The target is a plasmid stabilization system protein from Hyphomicrobiales.

Target sequence: MKIVYLPQTRADLRWMKDYYTQVFPQGARYARLRFQNAERLLKDNPEIGRPGALPGTRELVIARTPFIILYRIQMDRIEILRIWDGRSIRQSSTTEDPS

Starting binder sequence: MDYENLSQEQFYLFFKFRLAVRSFRRKAKRRKSITKKDLKSYDDQALKTFKKLVKEKDLEKVKKIVESGIRYMNKILKEAQ

Folding the sequences together gives this model.
């Protein structure tokens, strides 16, 4: 099944590139390989991700990275909607902080 | 839902709200003062709020609704000790 990246992922991919260039360069090669593996898994088994928080979407954690692929399955393609740092999203989405 | 036409910020705000609701539900279940009837009411409120969010085109209103919803859920958890 074909993978299509929606336009809004362009900024996500840029952010990931900058992260592995400036913050965690030692992980850059392995991250590329893990990202490529995640794409292959999606092509082979589109339902491998868990049901997503947004309606009609699924989420695949890229193994041994903090990144989550948010995607949906269409009739003829898998659409990548966003790629997010799961730690950053979780930290900002709730507070019950007894500071 | 028409994800192709959502801005990146709308996507983020919708996702942030849905994650906040999930986190809230998980935590609220552990509170002695929160009953099953309360949880049902909160689920219903969260669904109504999300339906409002997806229809709203004004990004500033979307942001305010999400922020208010998160503050409300945090207040419930803080008071339900």
């Amino acid at each position: 099944m074909k993978i299509v990246y929606l336009p809004q992922t362009r900024a996500d991919l840029r952010w990931m590139k900058d992260y592995y260039t400036q913050v965690f360069p030692q992980g850059a090669r392995y991250a590329r390989l893990r990202f490529q593996n995640a794409e292959r898994l999606l092509k082979d088994n589109p339902e491998i991700g868990r049901p997503g928080a947004l309606p009609g979407t699924r989420e695949l954690v890229i193994a041994r990275t903090p990144f989550i692929i948010l995607y949906r399955i269409q009739m003829d393609r898998i659409e990548i909607l966003r790629i997010w740092d799961g730690r950053s999203i979780r930290q900002s989405s709730t507070t019950e902080d007894p500071s | 839902m028409d994800y192709e036409n959502l801005s990146q910020e709308q996507f983020y705000l919708f996702f942030k709200f849905r994650l906040a609701v999930r986190s809230f539900r998980r935590k609220a279940k552990r509170r002695k003062s929160i009953t099953k009837k309360d949880l049902k009411s909160y689920d219903d409120q969260a669904l109504k709020t999300f339906k409002k969010l997806v229809k709203e085109k004004d990004l500033e209103k979307v942001k305010k609704i999400v922020e208010s919803g998160i503050r409300y859920m945090n207040k419930i958890l803080k008071e339900a000790q």

All structures and binding outcomes described here come from computational predictions of the complex, not from measurements.

## Candidate 1: R22→E

Binder R22, in helix 1, lies near the similarly charged target R50. Reversing its charge is predicted to be harmful, and the candidate has no reliable placement on the target. Simple repulsion from R50 would suggest the opposite, so this contact does not explain the result.

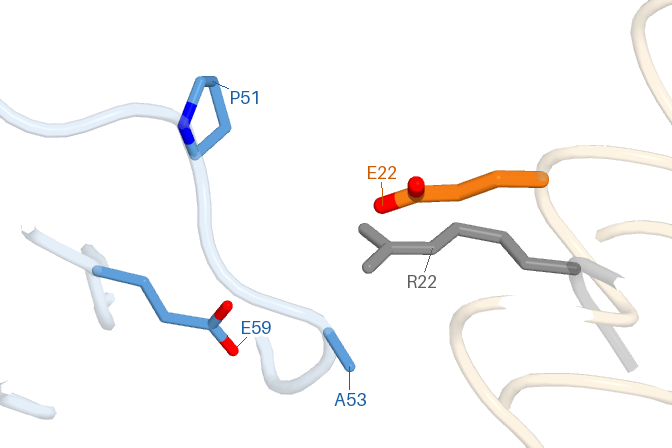
R22→E near target P51, A53 and E59, with the old side chain gray, the new one orange and target residues blue. The close-ups each come from a single predicted structure, whose polar contacts are dashed; the text counts only contacts that most of the models share.

## Candidate 2: Y3→E + Q8→R + F15→S

Binder Y3 rests against target L54, T57, R72 and L81, binder Q8 hydrogen-bonds to target Q8 and R82, and F15 covers target A53, L54, E59, W84 and I89. Predicted binding is weaker, with no dependable complex. Losing two aromatic rings is a plausible cause, although no mutation is isolated.

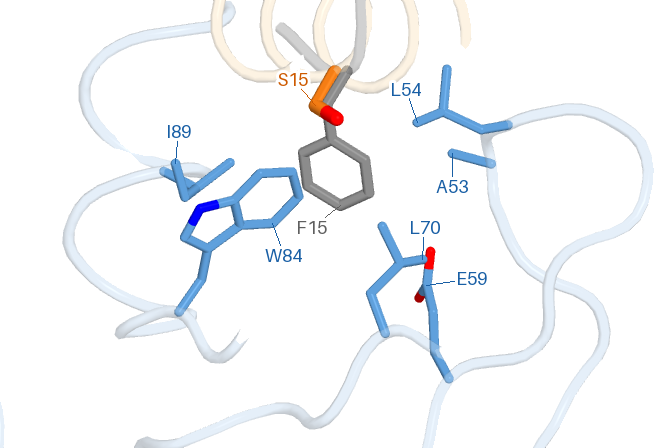
F15→S, superimposed on the parent pose, among target A53, L54, E59, L70, W84 and I89.

## Candidate 3: Y3→N + Q8→V

Binder Y3 and Q8 hydrogen-bond to the target backbone at P55 and Q8, respectively. Predicted affinity decreases, and the binding mode becomes uncertain. Asparagine probably cannot fill the tyrosine's space, while valine has no side-chain hydrogen bond to offer.

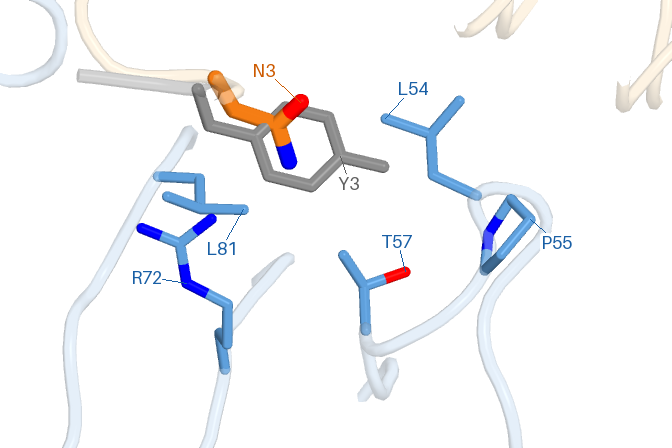
Y3→N beside target L54, P55, T57, R72 and L81.

## Candidate 4: K27→E + L77→V

Binder K27 forms a salt bridge with target E96, which L77 in helix 3 only grazes. The pair is predicted to be harmful and yields no convincing pose. Placing a carboxylate opposite E96 may be responsible, though the valine could contribute.

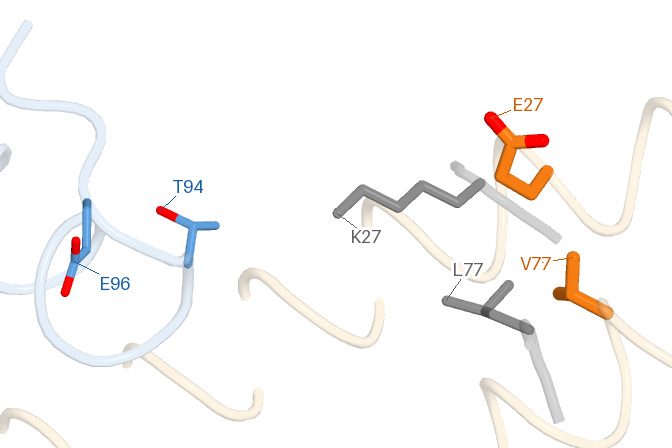
K27→E + L77→V near target T94 and E96.

## Candidate 5: F11→Y + F50→W

Binder F11 sits among target L54, L70, L81 and R82, while F50 in helix 2 meets target L54 and P55. With both rings enlarged, predicted binding is weaker. No trustworthy arrangement emerges, perhaps because these largely nonpolar sites accommodate the hydroxyl or the added bulk poorly.

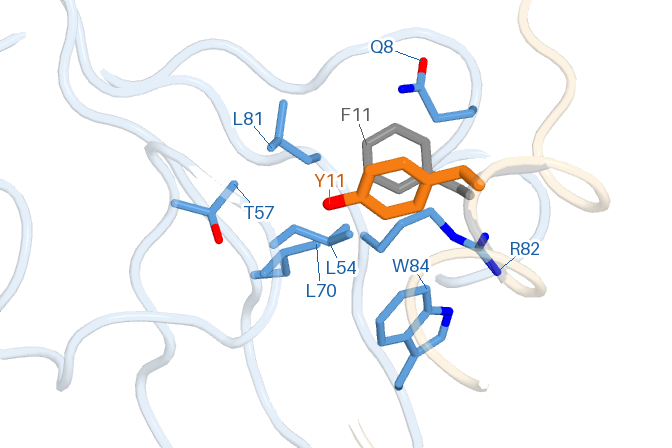
F11→Y, superimposed on the parent pose, among target Q8, L54, T57, L70, L81, R82 and W84.

## Candidate 6: K16→F + L19→S + L77→Y

Binder K16 contacts target S93, L19 contacts I89 and S93, and L77 brushes E96. Predicted affinity falls, leaving the binder's position unresolved. Serine would give up the hydrophobic contact with I89, one possible explanation among the three mutations.

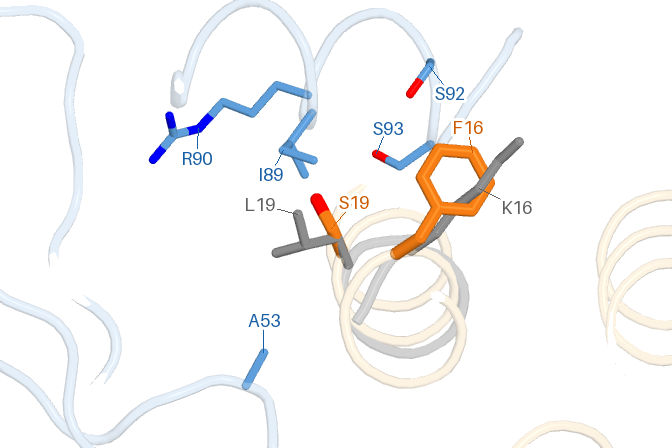
K16→F + L19→S, superimposed on the parent pose, near target A53, I89, R90, S92 and S93.

## Candidate 7: Q8→H + F15→L + R18→L

Binder Q8 engages target Q8 and R82, F15 occupies the patch around target W84, and R18 hydrogen-bonds to the backbone of target A53. Predicted binding is probably weaker. Without a secure pose, lost hydrogen bonds and reduced aromatic packing remain tentative explanations.

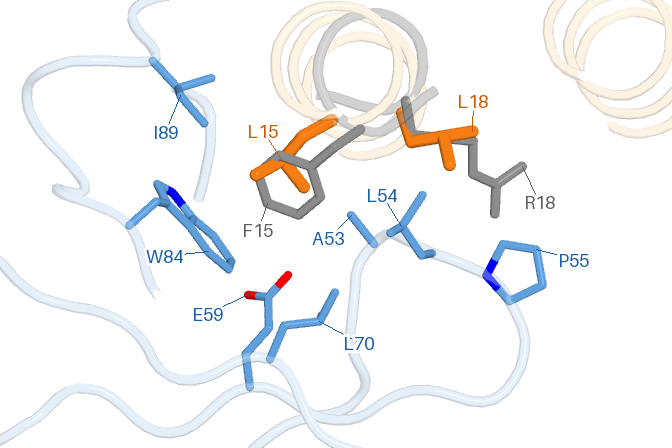
F15→L + R18→L beside target A53, L54, P55, E59, L70, W84 and I89.

## Candidate 8: F50→Y

Binder F50 lies against target L54 and P55. Adding a hydroxyl is predicted to be harmful, and the complex cannot be modelled with confidence. The site appears to prefer a wholly nonpolar ring, which is also consistent with candidate 5.

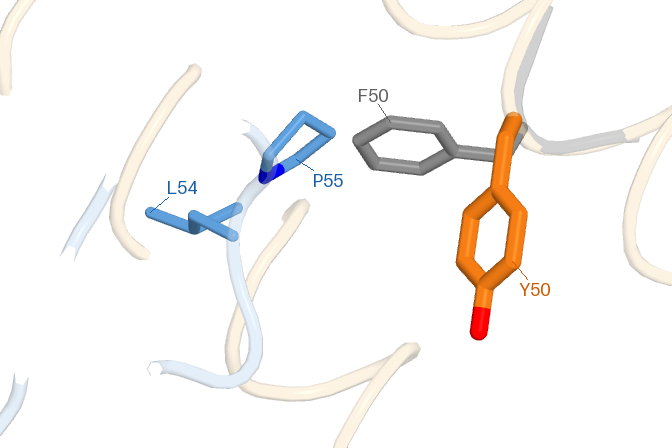
F50→Y, superimposed on the parent pose, against target L54 and P55.

## Candidate 9: F14→V + R30→K

Binder F14 makes marginal contact with target L54, and R30 has no persistent partner. Predicted affinity increases greatly, and this candidate replaces the starting design as the parent sequence.

Neither new residue makes additional contacts, but the binder shifts. Its Y12 and F15 leave target I89 and meet R82, its R18 reaches L54, and its F11 loses L70. The smaller valine may allow helix 1 to settle differently, although the two mutations are not separated.

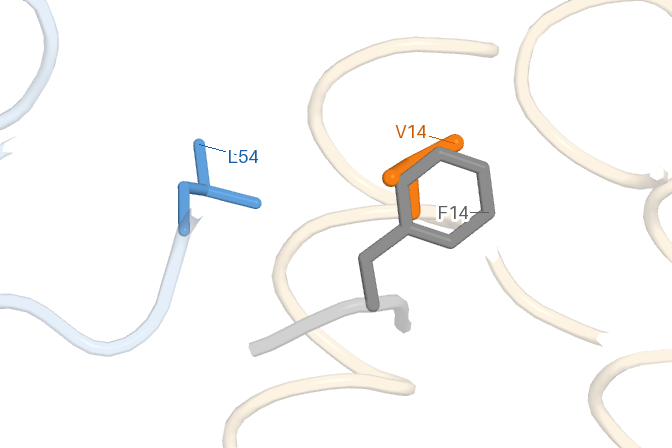
F14→V next to target L54.

## Candidate 10: Y12→D

Binder Y12 now leans on target R82 and hydrogen-bonds to target D12 and the backbone of target Q8. The mutation is predicted to be helpful and joins the parent sequence. The new aspartate forms a salt bridge with R82, which apparently outweighs the tyrosine's lost contacts.

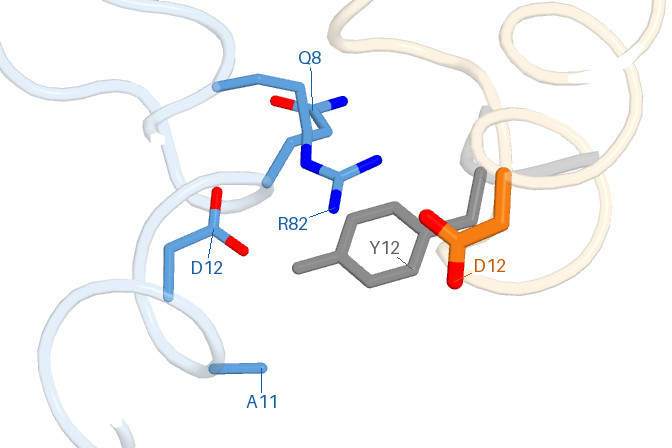
Binder Y12→D with target Q8, A11, D12 and R82.

## Candidate 11: F15→Y

In the parent sequence, F15 nestles among target L54, L70, R82 and W84. Predicted binding is weaker with tyrosine, so F15 stays. The pose shifts, and the new ring hydrogen-bonds to target E59, exchanging L70 and R82 for A53 and I89. Satisfying the hydroxyl seems to draw the ring out of a better seat.

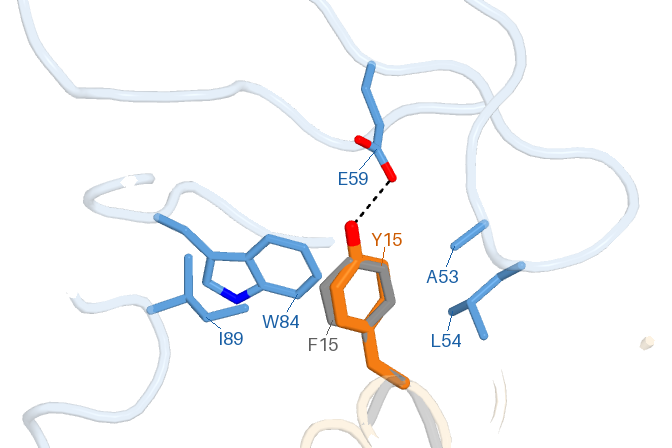
F15→Y, with the parent superimposed on the new pose, among target A53, L54, E59, W84 and I89.

## Candidate 12: F11→L + L19→K + N74→D

Binder F11 contacts target Q8, L54, L81 and R82, L19 contacts I89, and N74 just reaches T95. Predicted affinity decreases sharply, and no credible complex remains. Shrinking a central aromatic residue while placing a charge against I89 probably erodes hydrophobic packing, though each mutation's share is unknown.

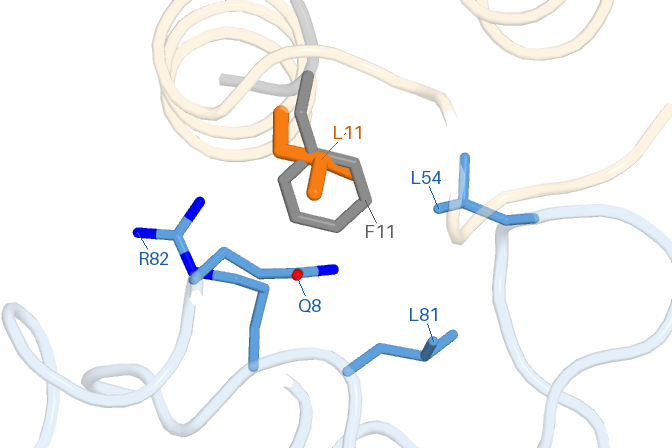
F11→L among target Q8, L54, L81 and R82.

## Candidate 13: R18→G + K27→R + K37→E

Binder R18 runs along target A53, L54 and P55, hydrogen-bonding to the A53 backbone. Binder K27 skims target D97 and S99, and K37 has no lasting contact. Predicted binding is stronger, and all three mutations enter the parent sequence.

G18 and R27 touch the target only lightly, and E37 remains unengaged. Elsewhere, binder M1 gains contact with target P55, and the backbones of binder E4 and L6 hydrogen-bond to target Q8. Removing the long side chain at position 18 may let the N-terminus settle closer, but the gain belongs to the combination.

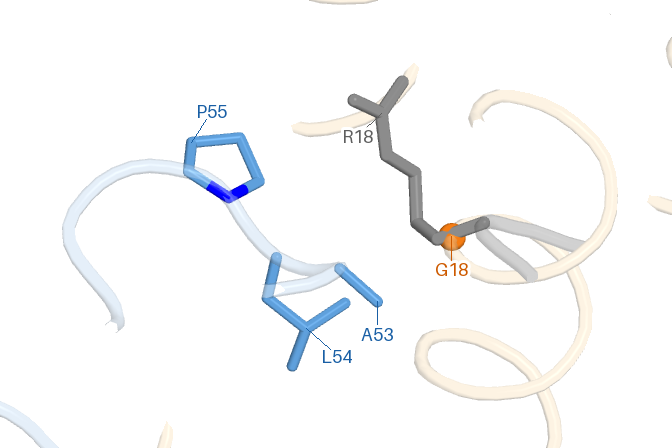
R18→G beside target A53, L54 and P55.

## Candidate 14: F15→Y + F24→H

Binder F15 still contacts target L54, L70, R82 and W84, while F24 grazes S99. Together the mutations are predicted to be harmful. H24 has no stable partner, Y15 again leaves L70 and R82 and bonds to target E59, and the backbone bonds from binder E4 and L6 disappear. The resemblance to candidate 11 points to the tyrosine.

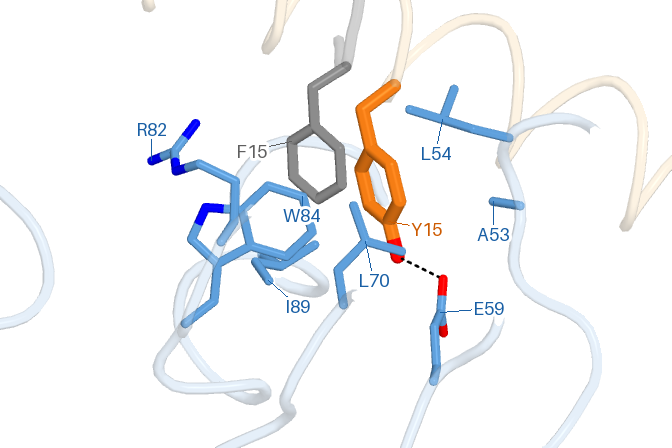
F15→Y among target A53, L54, E59, L70, R82, W84 and I89.

## Candidate 15: D12→M + K16→P

Binder D12 pairs with target R82, whereas K16 no longer holds a regular contact. Predicted affinity decreases. Methionine lies against R82 without complementing its charge, and binder E4 and Q8 lose hydrogen bonds to target Q8. The missing salt bridge may be the cause, as may a proline within helix 1.

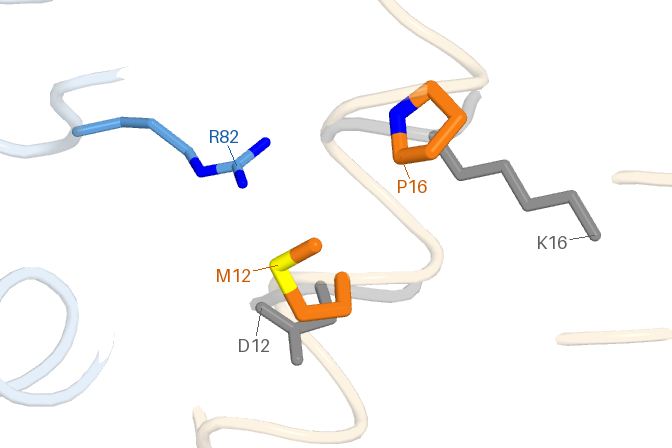
D12→M + K16→P near target R82.

## Candidate 16: E4→Y + F11→W + R27→K

Binder E4 forms a salt bridge with target R72, lies near the like-charged E79 and bonds through its backbone to target Q8. Binder F11 contacts target Q8, L54, L81 and R82, and R27 brushes S99. The set is predicted to be harmless but offers no clear gain, so the parent sequence stands.

Y4 contacts target L6 and hydrogen-bonds to R72, R77 and E79, while W11 additionally reaches target L70. These gains may be offset by the loss of the salt bridge and of backbone bonds to target Q8.

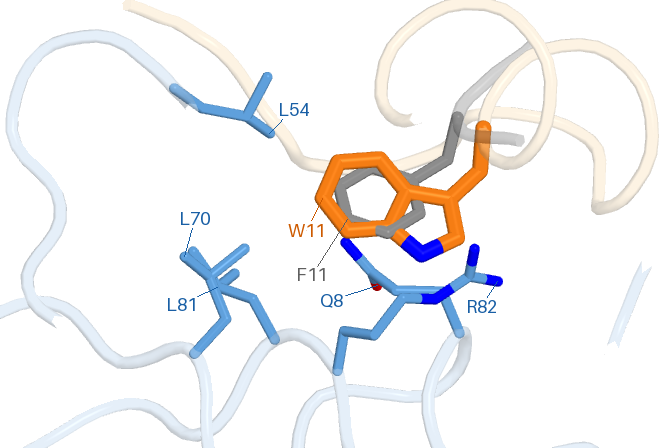
F11→W among target Q8, L54, L70, L81 and R82.

## The preferred design

Candidate 13 is the best overall, with far stronger predicted binding than the start. It carries Y12→D + F14→V + R18→G + K27→R + R30→K + K37→E.

Final binder sequence: MDYENLSQEQFDLVFKFGLAVRSFRRRAKKRKSITKEDLKSYDDQALKTFKKLVKEKDLEKVKKIVESGIRYMNKILKEAQ

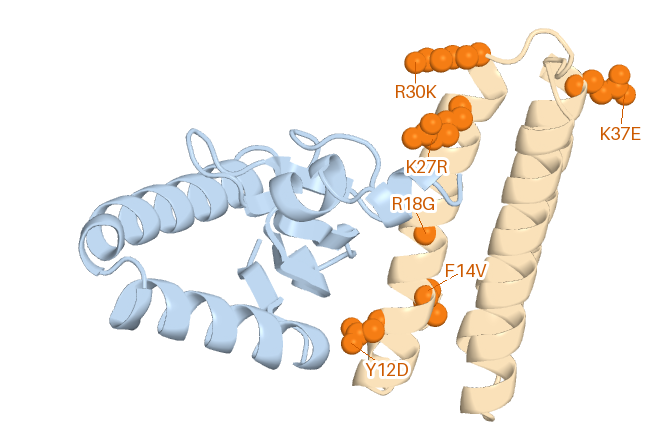
The final complex, with the target pale blue, the binder pale orange and side chains that differ from the start as orange spheres.

The predictions favor an aromatic core of binder Y3, F11, F15 and F50 around target L54, extending to P55, L70, L81 and W84, with nonpolar L19 against target I89. Phenylalanine is preferred at positions 15 and 50, while position 11 accepts tryptophan in at least one combination. Around this core, binder D12, E4 and R22 form salt bridges with target R82, R72 and E59, respectively, and the N-terminal backbone hydrogen-bonds to target Q8. Small residues at positions 14 and 18 accompany predicted gains, though neither is tested alone.

The clearest things to avoid are tyrosine at position 15 or 50 and glutamate at 22. On the less direct evidence of combined mutations, the predictions also disfavor removing the core's aromatic rings, making position 19 polar or placing proline in helix 1.